Mutants of a minibinder against a cyanobacterial YqgF/RNase H-like protein

The binder covered a largely hydrophobic stretch of the target, where a short helix runs into a loop, along with a neighbouring patch bearing a tyrosine and several charged residues. The target was a YqgF/RNase H-like domain-containing protein from Cyanophyceae, and the binder was a helical minibinder of 92 residues. All structures and binding outcomes described here were predicted by computation, and none was measured in an experiment.

Target sequence: MLLGFDPGKQKCGLAVMGLDRKLHFQVVIPSQEAIAKVGSLLDSYPISLMVMGDQTASKQWKAELRSSFPDLRIITVDERYSSEEARLRFWKIYPAQGLMKLVPLGMRSPDRPIDDIVAIILIERYLIRLISS

Starting design: QETLEEVYRSLARRAERLDRLYAKLLEGRMSGRISPGSPEFRQYERALIRETARTLDEIRRAYRRFGDPRLRQALRLFREYRRALERRLRRQ

Predicted starting complex, target first:
């Protein structure tokens, strides 16, 4: 199984997905809880690697993850537009109601954090890269 | 399109069209099929801007005709959408 991680200053997204693209877990949590939660997921699921975005902020998180989980393999994927894709996916999962049906939703922020959906997208981008190779 | 109900259905169809156009642009950008500043990118950019402007005009005309408060709210939300869209297209 693959562990997706979308780190942030205040909130982090986590997701666990099989190679068959089946989603087993997703959560948005405070960033200070991320290391403990990763440890819990590594114990609960047969995770073979973590997938992260390739942004500069990822270097600090990779160092902390390496310190806490020395045997965890971490790979990076292109995360450009992942937040925009996550927003579009949010509105597919939770279709607009009432007045919001009259307005395009592509630029509208959801009413909750979607870092968990970003984590899912990062795993999917990795899986697509494997098939294309 | 003379009734208020017909106006609402038209606006919903226009909103869905705008979301489809943007999703196609985003897909092309993510796949590398559409490069920044390419003719294809500019074609999508022009279509999005044109359709947004036409929809704002339709809302304004409908509001003058029917006076419905929900059309005034839709006008405000579409103006917000236009500003956000223009910011995103500039970053591309």
């Amino acid at each position: 199984m693959l562990l997706g991680f979308d780190p942030g200053k205040q909130k982090c997204g986590l997701a666990v997905m099989g190679l068959d693209r089946k989603l087993h877990f997703q959560v948005v949590i405070p960033s200070q809880e991320a290391i403990a939660k990763v440890g819990s997921l590594l114990d609960s699921y047969p995770i073979s690697l973590m997938v992260m975005g390739d942004q500069t902020a990822s270097k600090q998180w990779k160092a902390e993850l390496r310190s806490s989980f020395p045997d965890l393999r971490i790979i990076t994927v292109d995360e450009r537009y992942s937040s925009e894709e996550a927003r579009l996916r949010f509105w597919k999962i939770y279709p607009a109601q009432g007045l919001m049906k009259l307005v395009p939703l592509g630029m509208r922020s959801p009413d909750r954090p979607i870092d968990d959906i970003v984590a899912i997208i990062l795993i999917e981008r990795y899986l697509i890269r494997l098939i294309s190779s | 399109q003379e009734t208020l109900e017909e106006v609402y259905r038209s606006l919903a169809r226009r909103a869905e069209r705008l979301d489809r156009l943007y999703a196609k642009l985003l897909e092309g950008r993510m796949s590398g099929r559409i490069s920044p500043g390419s003719p294809e990118f500019r074609q999508y950019e022009r279509a999005l801007i044109r359709e947004t402007a036409r929809t704002l005009d339709e809302i304004r005309r409908a509001y003058r005709r029917f006076g419905d408060p929900r059309l005034r709210q839709a006008l405000r939300l579409f103006r917000e959408y236009r500003r956000a869209l223009e910011r995103r297209l500039r970053r591309q």

In the starting model, binder helices 1 and 3 met the target segment from Leu99 to Arg108. The end of helix 1 and the binder's C-terminus reached the patch formed by target Tyr81, Glu84 and Glu85. Each mutant was made from, and compared with, the best design so far, called the template.

Mutant 1. Ala12Thr was predicted to bind far more weakly than the starting design. Binder Ala12, in helix 1, had only grazed target Lys101 and Leu102, yet with threonine there no reliable complex could be modelled. Such light contacts did not explain the loss. Threonine branches at its beta carbon, which may have strained the helix or crowded the space close to the backbone.

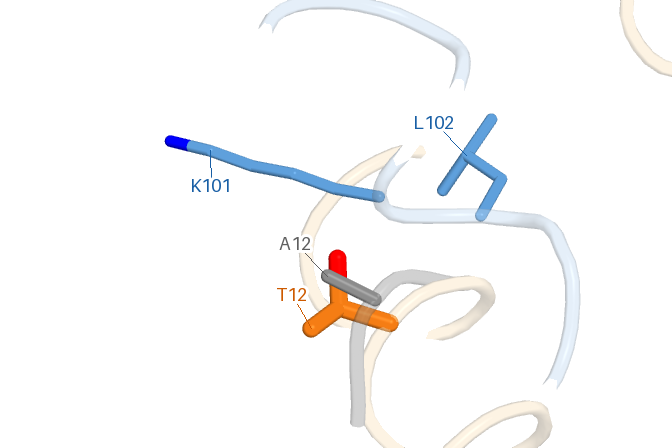
Ala12Thr is shown with the old side chain in gray, the new one in orange, and target Lys101 and Leu102 in blue. Here and below, any dashes link polar atoms that lie close in one sampled model; the description keeps to bonds found in a majority of the models.

Mutant 2. Arg88Asp gave a large predicted loss. Binder Arg88, in helix 3, had rested against target Met107 while lying near the like charge of target Arg87. Aspartate removed that pairing of positive charges, but the mutant could not be placed with confidence. The long arginine side chain probably mattered as cover for the methionine, and an acid may also have been repelled by target Glu84.

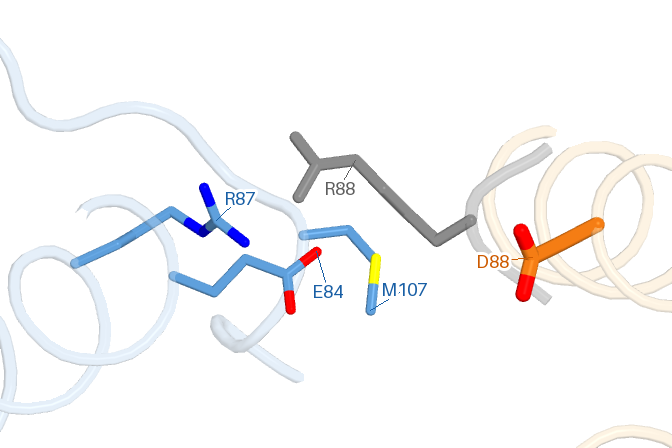
Arg88Asp is laid onto the template's pose, with target Glu84, Arg87 and Met107.

Mutant 3. Arg29Leu was predicted to bind better. Binder Arg29, near the end of helix 1, had both hydrogen-bonded to target Tyr81 and packed against it. Leucine gave up the hydrogen bond and kept the packing, which suggested that a compact nonpolar group suited this ring better than a flexible, charged one. This mutant became the template.

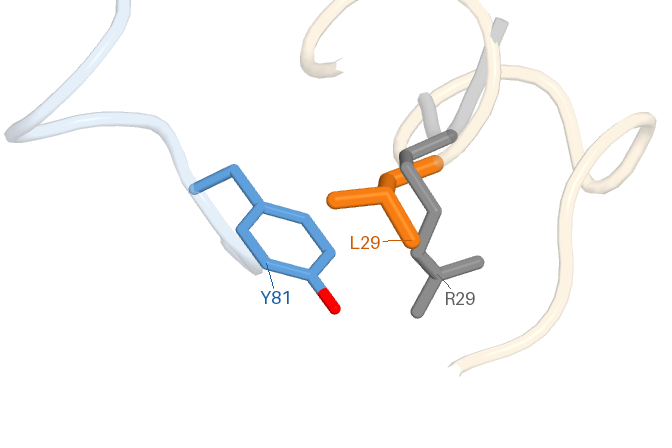
Arg29Leu is shown beside target Tyr81.

Mutant 4. With Asp19Asn, predicted binding was much worse than for the new template. Binder Asp19, in helix 1, had contacted target Pro104 and hydrogen-bonded to the backbone of target Leu105 and Gly106. The mutant had no dependable bound arrangement. Asparagine is nearly the same size but neutral, so the likely cause was the loss of a carboxylate, a strong acceptor for backbone NH groups.

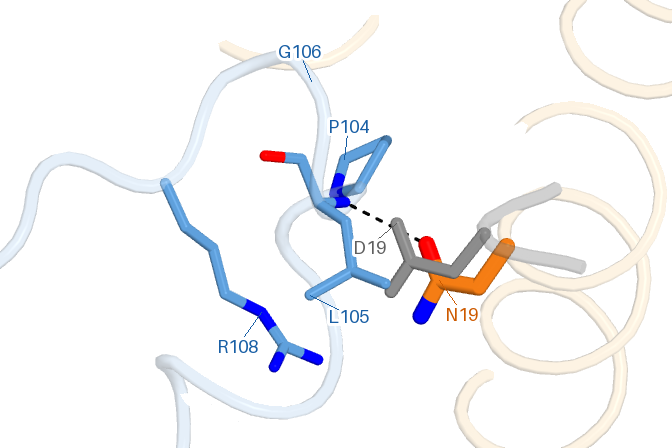
Asp19Asn is shown with target Pro104, Leu105, Gly106 and Arg108.

Mutant 5. Tyr22Glu was predicted to bind far worse. In the template, Tyr22 of binder helix 1 lay against target Leu88 and Met107. Glutamate left the binder's placement uncertain, plausibly because it replaced a broad ring with a charge between nonpolar side chains.

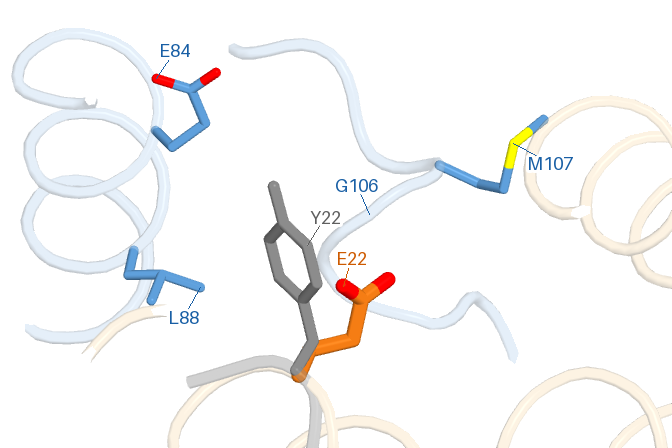
Tyr22Glu is shown among target Glu84, Leu88, Gly106 and Met107.

Mutant 6. Leu77Gln brought a steep predicted loss. Binder Leu77, in helix 3, had nestled among target Leu99, Met100 and Val103, and no convincing complex emerged once it was replaced. Burying a polar amide in this hydrophobic cluster probably carried a cost in shedding water that the new surroundings could not repay.

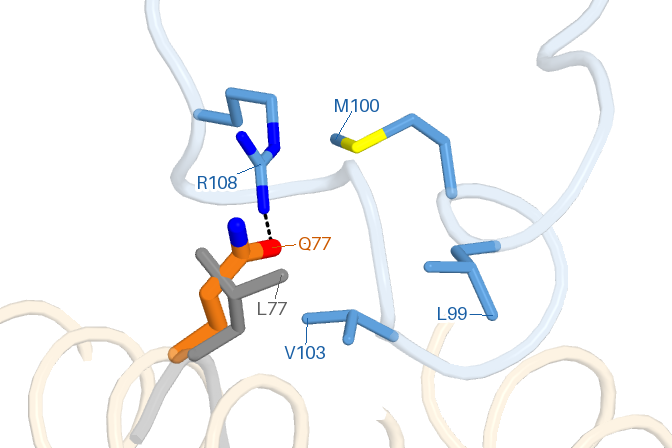
Leu77Gln is shown with target Leu99, Met100, Val103 and Arg108.

Mutant 7. The Tyr22Phe mutant was predicted to bind much more weakly. It retained the ring that had met target Leu88 and Met107, but could not be positioned reliably without the hydroxyl. The template's contacts did not account for this. Binder Tyr22 had hydrogen-bonded to target Glu84 in the starting model, so a polar role was possible, although that bond was absent from the template.

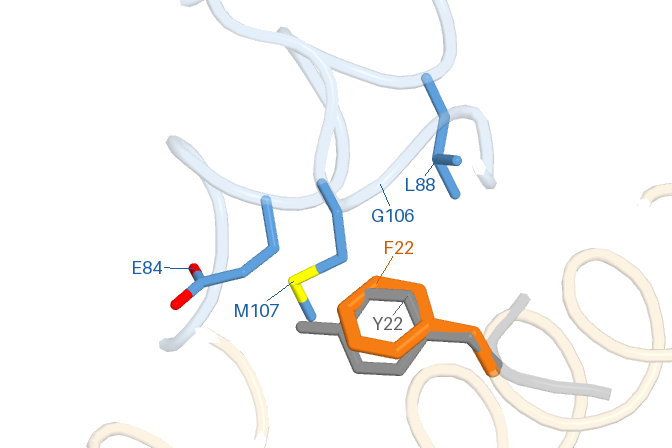
Tyr22Phe is shown among target Glu84, Leu88, Gly106 and Met107.

Mutant 8. Tyr81Leu, in binder helix 3, produced a large predicted loss. The binder's own Tyr81 had covered target Pro104 and Met107, whereas the leucine mutant gave no trustworthy model of the complex. Hydrophobicity alone seemed insufficient here, perhaps because leucine lacks the reach and flat face that let an aromatic ring lie against proline and methionine.

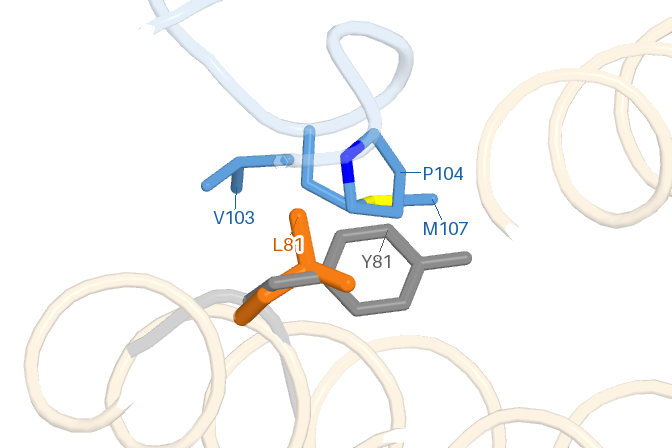
Binder Tyr81Leu is laid onto the template's pose, with target Val103, Pro104 and Met107.

Mutant 9. Leu26Trp was predicted to bind far more weakly. Binder Leu26, in helix 1, had fitted against target Tyr81 and Glu84. With tryptophan the binding mode became uncertain, and the bulky indole may simply have been too large for the space between the helix and the target.

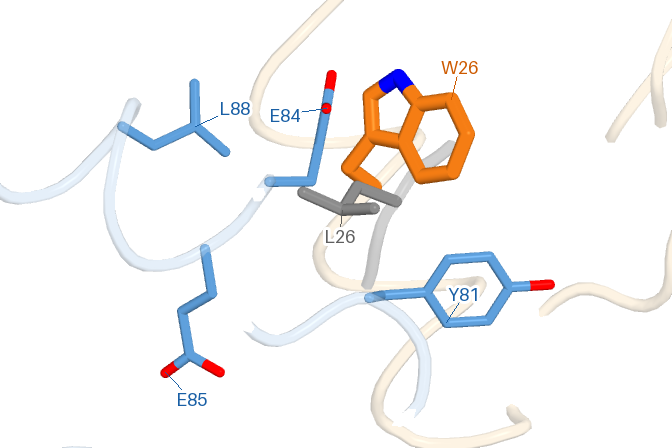
Leu26Trp is shown with target Tyr81, Glu84, Glu85 and Leu88.

Mutant 10. For Leu18Tyr, the prediction was much worse binding. Binder Leu18, in helix 1, had touched target Pro104, and tyrosine kept that contact while also reaching target Met107. Binder Asp19, Tyr22 and Thr52 gained contacts with target Leu105, Gly106 and Met107, respectively. However, binder Ala15 lost target Val103, binder Tyr22 lost target Met107, and binder Met30 lost target Glu85. The larger ring appeared to have made its new contacts at the expense of a better existing fit.

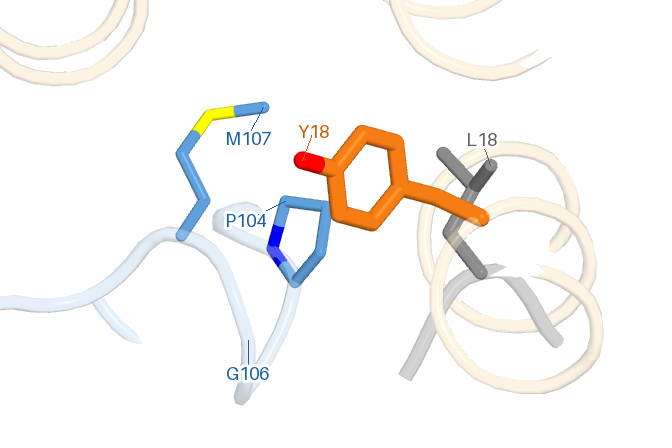
Leu18Tyr is shown with target Pro104, Gly106 and Met107.

Mutant 11. Asp19Glu was predicted to bind worse. Like aspartate, glutamate touched target Pro104 and hydrogen-bonded to the backbone of target Leu105 and Gly106. Binder Ala15 also picked up target Leu102, and binder Tyr22 target Gly106, so the contacts offered no clear cause. The longer, more flexible side chain may have been costlier to hold in place. The loss was milder than with asparagine, consistent with both charge and length mattering.

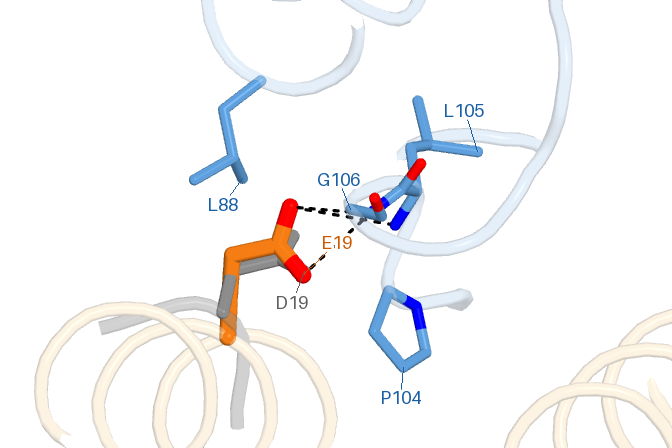
Asp19Glu is shown with target Leu88, Pro104, Leu105 and Gly106.

Mutant 12. Leu11Arg left predicted binding about the same. Binder Leu11, in helix 1, had packed against target Leu102, which arginine only brushed. Meanwhile binder Ala12 came into contact with target Lys101, and binder Ala15 and Ala74 with target Leu102, possibly making up the difference. The template kept its leucine.

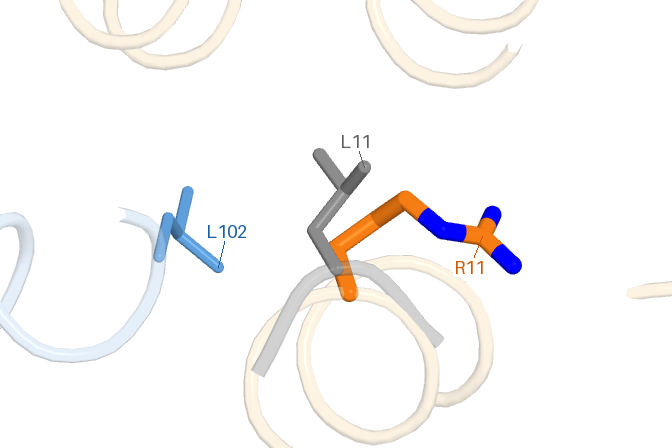
Leu11Arg is shown beside target Leu102.

Mutant 13. Ala12Lys made no appreciable difference to predicted binding. Like alanine, lysine only skimmed target Lys101 and Leu102, while binder Tyr22 added a contact with target Gly106. Tolerance of this long, helix-friendly residue suggested that threonine had suffered from its branching more than its size. The mutation was not carried forward.

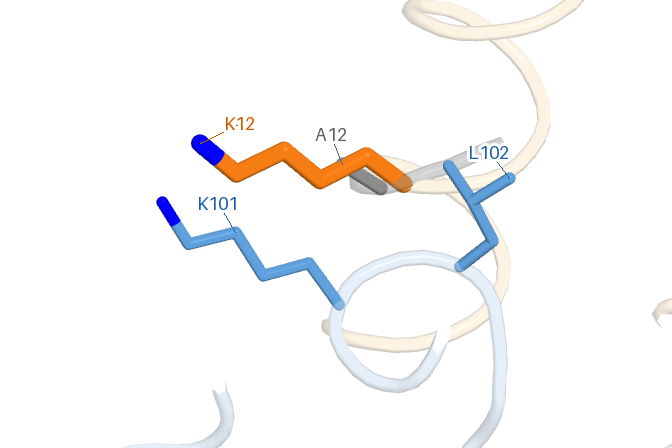
Ala12Lys is shown with target Lys101 and Leu102.

Mutant 14. Gln92Trp gave a predicted gain. In the template, the binder's C-terminal Gln92 had hydrogen-bonded to target Tyr81. Tryptophan instead lay against target Tyr81 and Glu84, and binder Tyr22 gained contact with target Gly106. The loop at the chain's end presumably had room for a large ring, whose broad contact may have outweighed the hydrogen bond. The template became Arg29Leu + Gln92Trp.

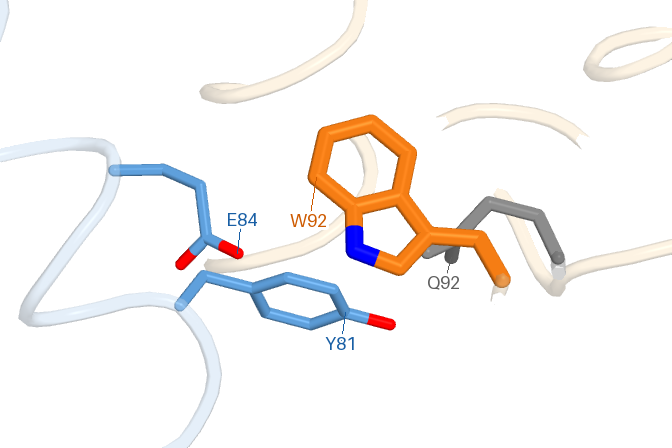
Gln92Trp is shown with target Tyr81 and Glu84.

Mutant 15. Phe78Trp was predicted to bind more tightly. Binder Phe78, in helix 3, had packed against target Val103 and Pro104. Tryptophan preserved those contacts, extended them to target Leu102 and hydrogen-bonded to that residue's backbone. The gain probably came from the indole, which offers a wider aromatic face and an NH donor that phenylalanine lacks. The mutation was added to the template.

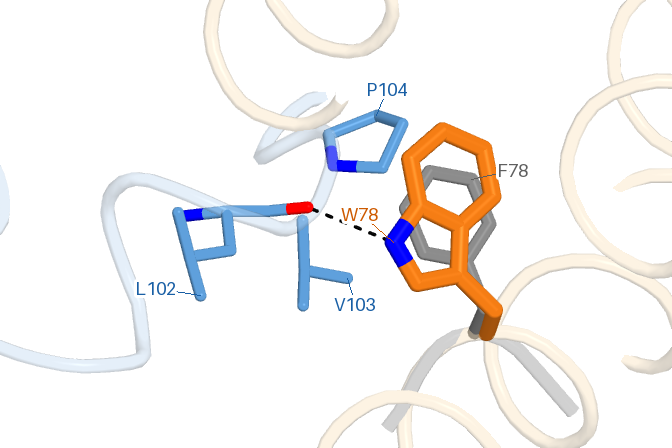
Phe78Trp is shown with target Leu102, Val103 and Pro104.

Mutant 16. With Arg70Lys, predicted binding was essentially unchanged. Binder Arg70, in helix 3, had leaned on target Leu99, and lysine did the same. Both carry a positive charge on an aliphatic stem, and either stem seemed adequate for this contact. Arginine stayed in the template.

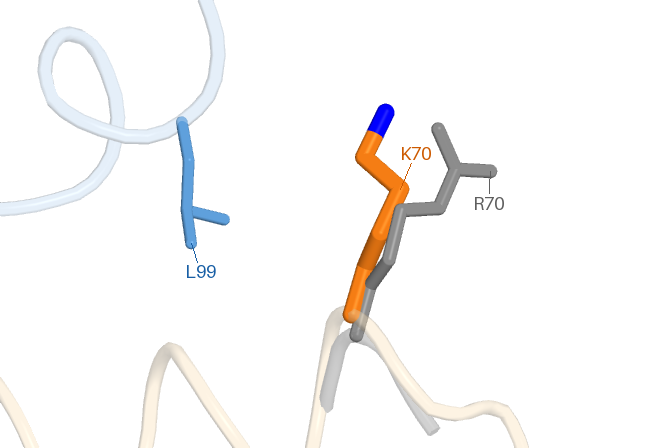
Arg70Lys is shown beside target Leu99.

Mutant 17. Leu26Ser led to a large predicted loss. In this template, binder Leu26 contacted target Tyr81, Glu84 and Glu85. Serine made no consistent contact with the target, and binder Tyr22, a helical turn away, lost touch with target Leu88 and Gly106. Together with Leu26Trp, this pointed to a site suited to a medium-sized nonpolar side chain.

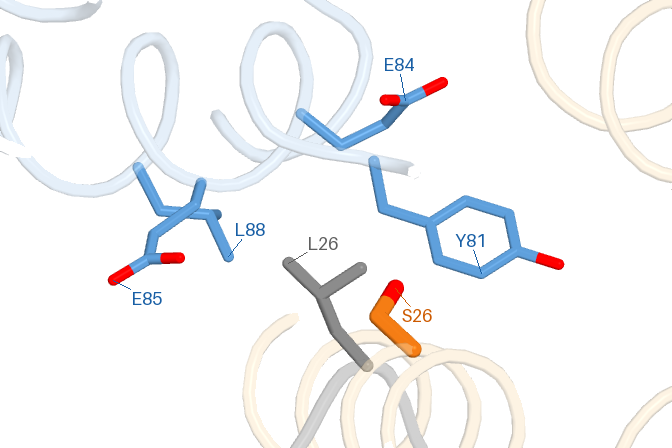
Leu26Ser is shown with target Tyr81, Glu84, Glu85 and Leu88.

Mutant 18. Tyr22Arg was predicted to bind much worse. Binder Tyr22 had lain against target Leu88, Gly106 and Met107. Arginine kept the latter two and hydrogen-bonded to the glycine's backbone, but it lost the leucine and brought a positive charge near target Arg87. Binder Leu85 also parted from target Met107, and binder Trp92 from target Glu84. Repulsion and looser packing likely outweighed the new bond, and the template was retained.

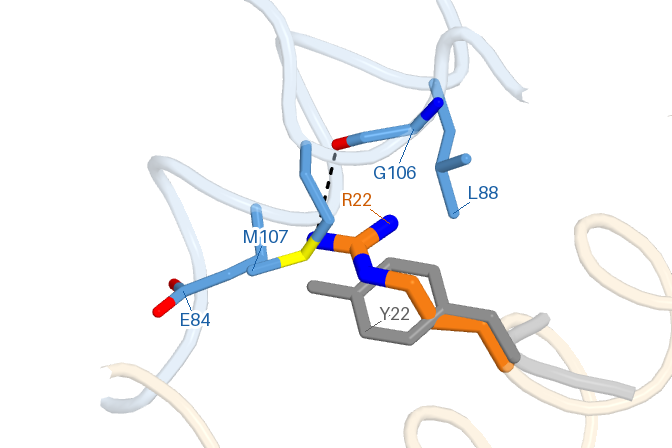
Tyr22Arg is shown among target Glu84, Leu88, Gly106 and Met107.

The best design in the series was Arg29Leu + Phe78Trp + Gln92Trp. It was predicted to bind far better than the starting design, and its interface was modelled with confidence.

Final design: QETLEEVYRSLARRAERLDRLYAKLLEGLMSGRISPGSPEFRQYERALIRETARTLDEIRRAYRRFGDPRLRQALRLWREYRRALERRLRRW

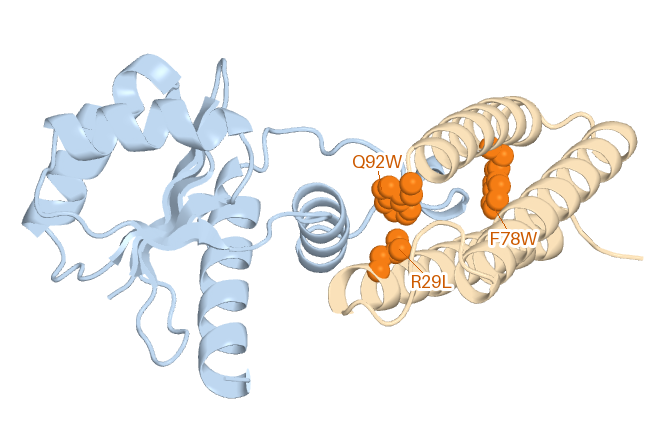
The whole final complex is shown with the target in pale blue, the binder in pale orange, and binder Leu29, Trp78 and Trp92 as orange spheres.

Along target Leu99 to Met107, the predictions favored close nonpolar packing combined with hydrogen bonds to the backbone. On the binder, this meant a short carboxylate at Asp19, an aromatic hydrogen-bond donor at Trp78, leucines at positions 18 and 77, and tyrosines at positions 22 and 81. They also favored keeping binder Arg88, which in the final model covered target Met107 and formed a salt bridge with target Glu84. Around target Tyr81, they favored hydrophobic surface from binder Leu26, Leu29 and Trp92.

Binder positions 11, 12 and 70 accepted the basic residues tried, with no predicted gain. The predictions argued against threonine at binder position 12, extra bulk at 18 or 26, a polar residue at 26 or 77, a neutral or longer side chain at 19, loss of the ring at 81, and an acid at 88. At binder position 22 they favored tyrosine over every alternative tried, even phenylalanine.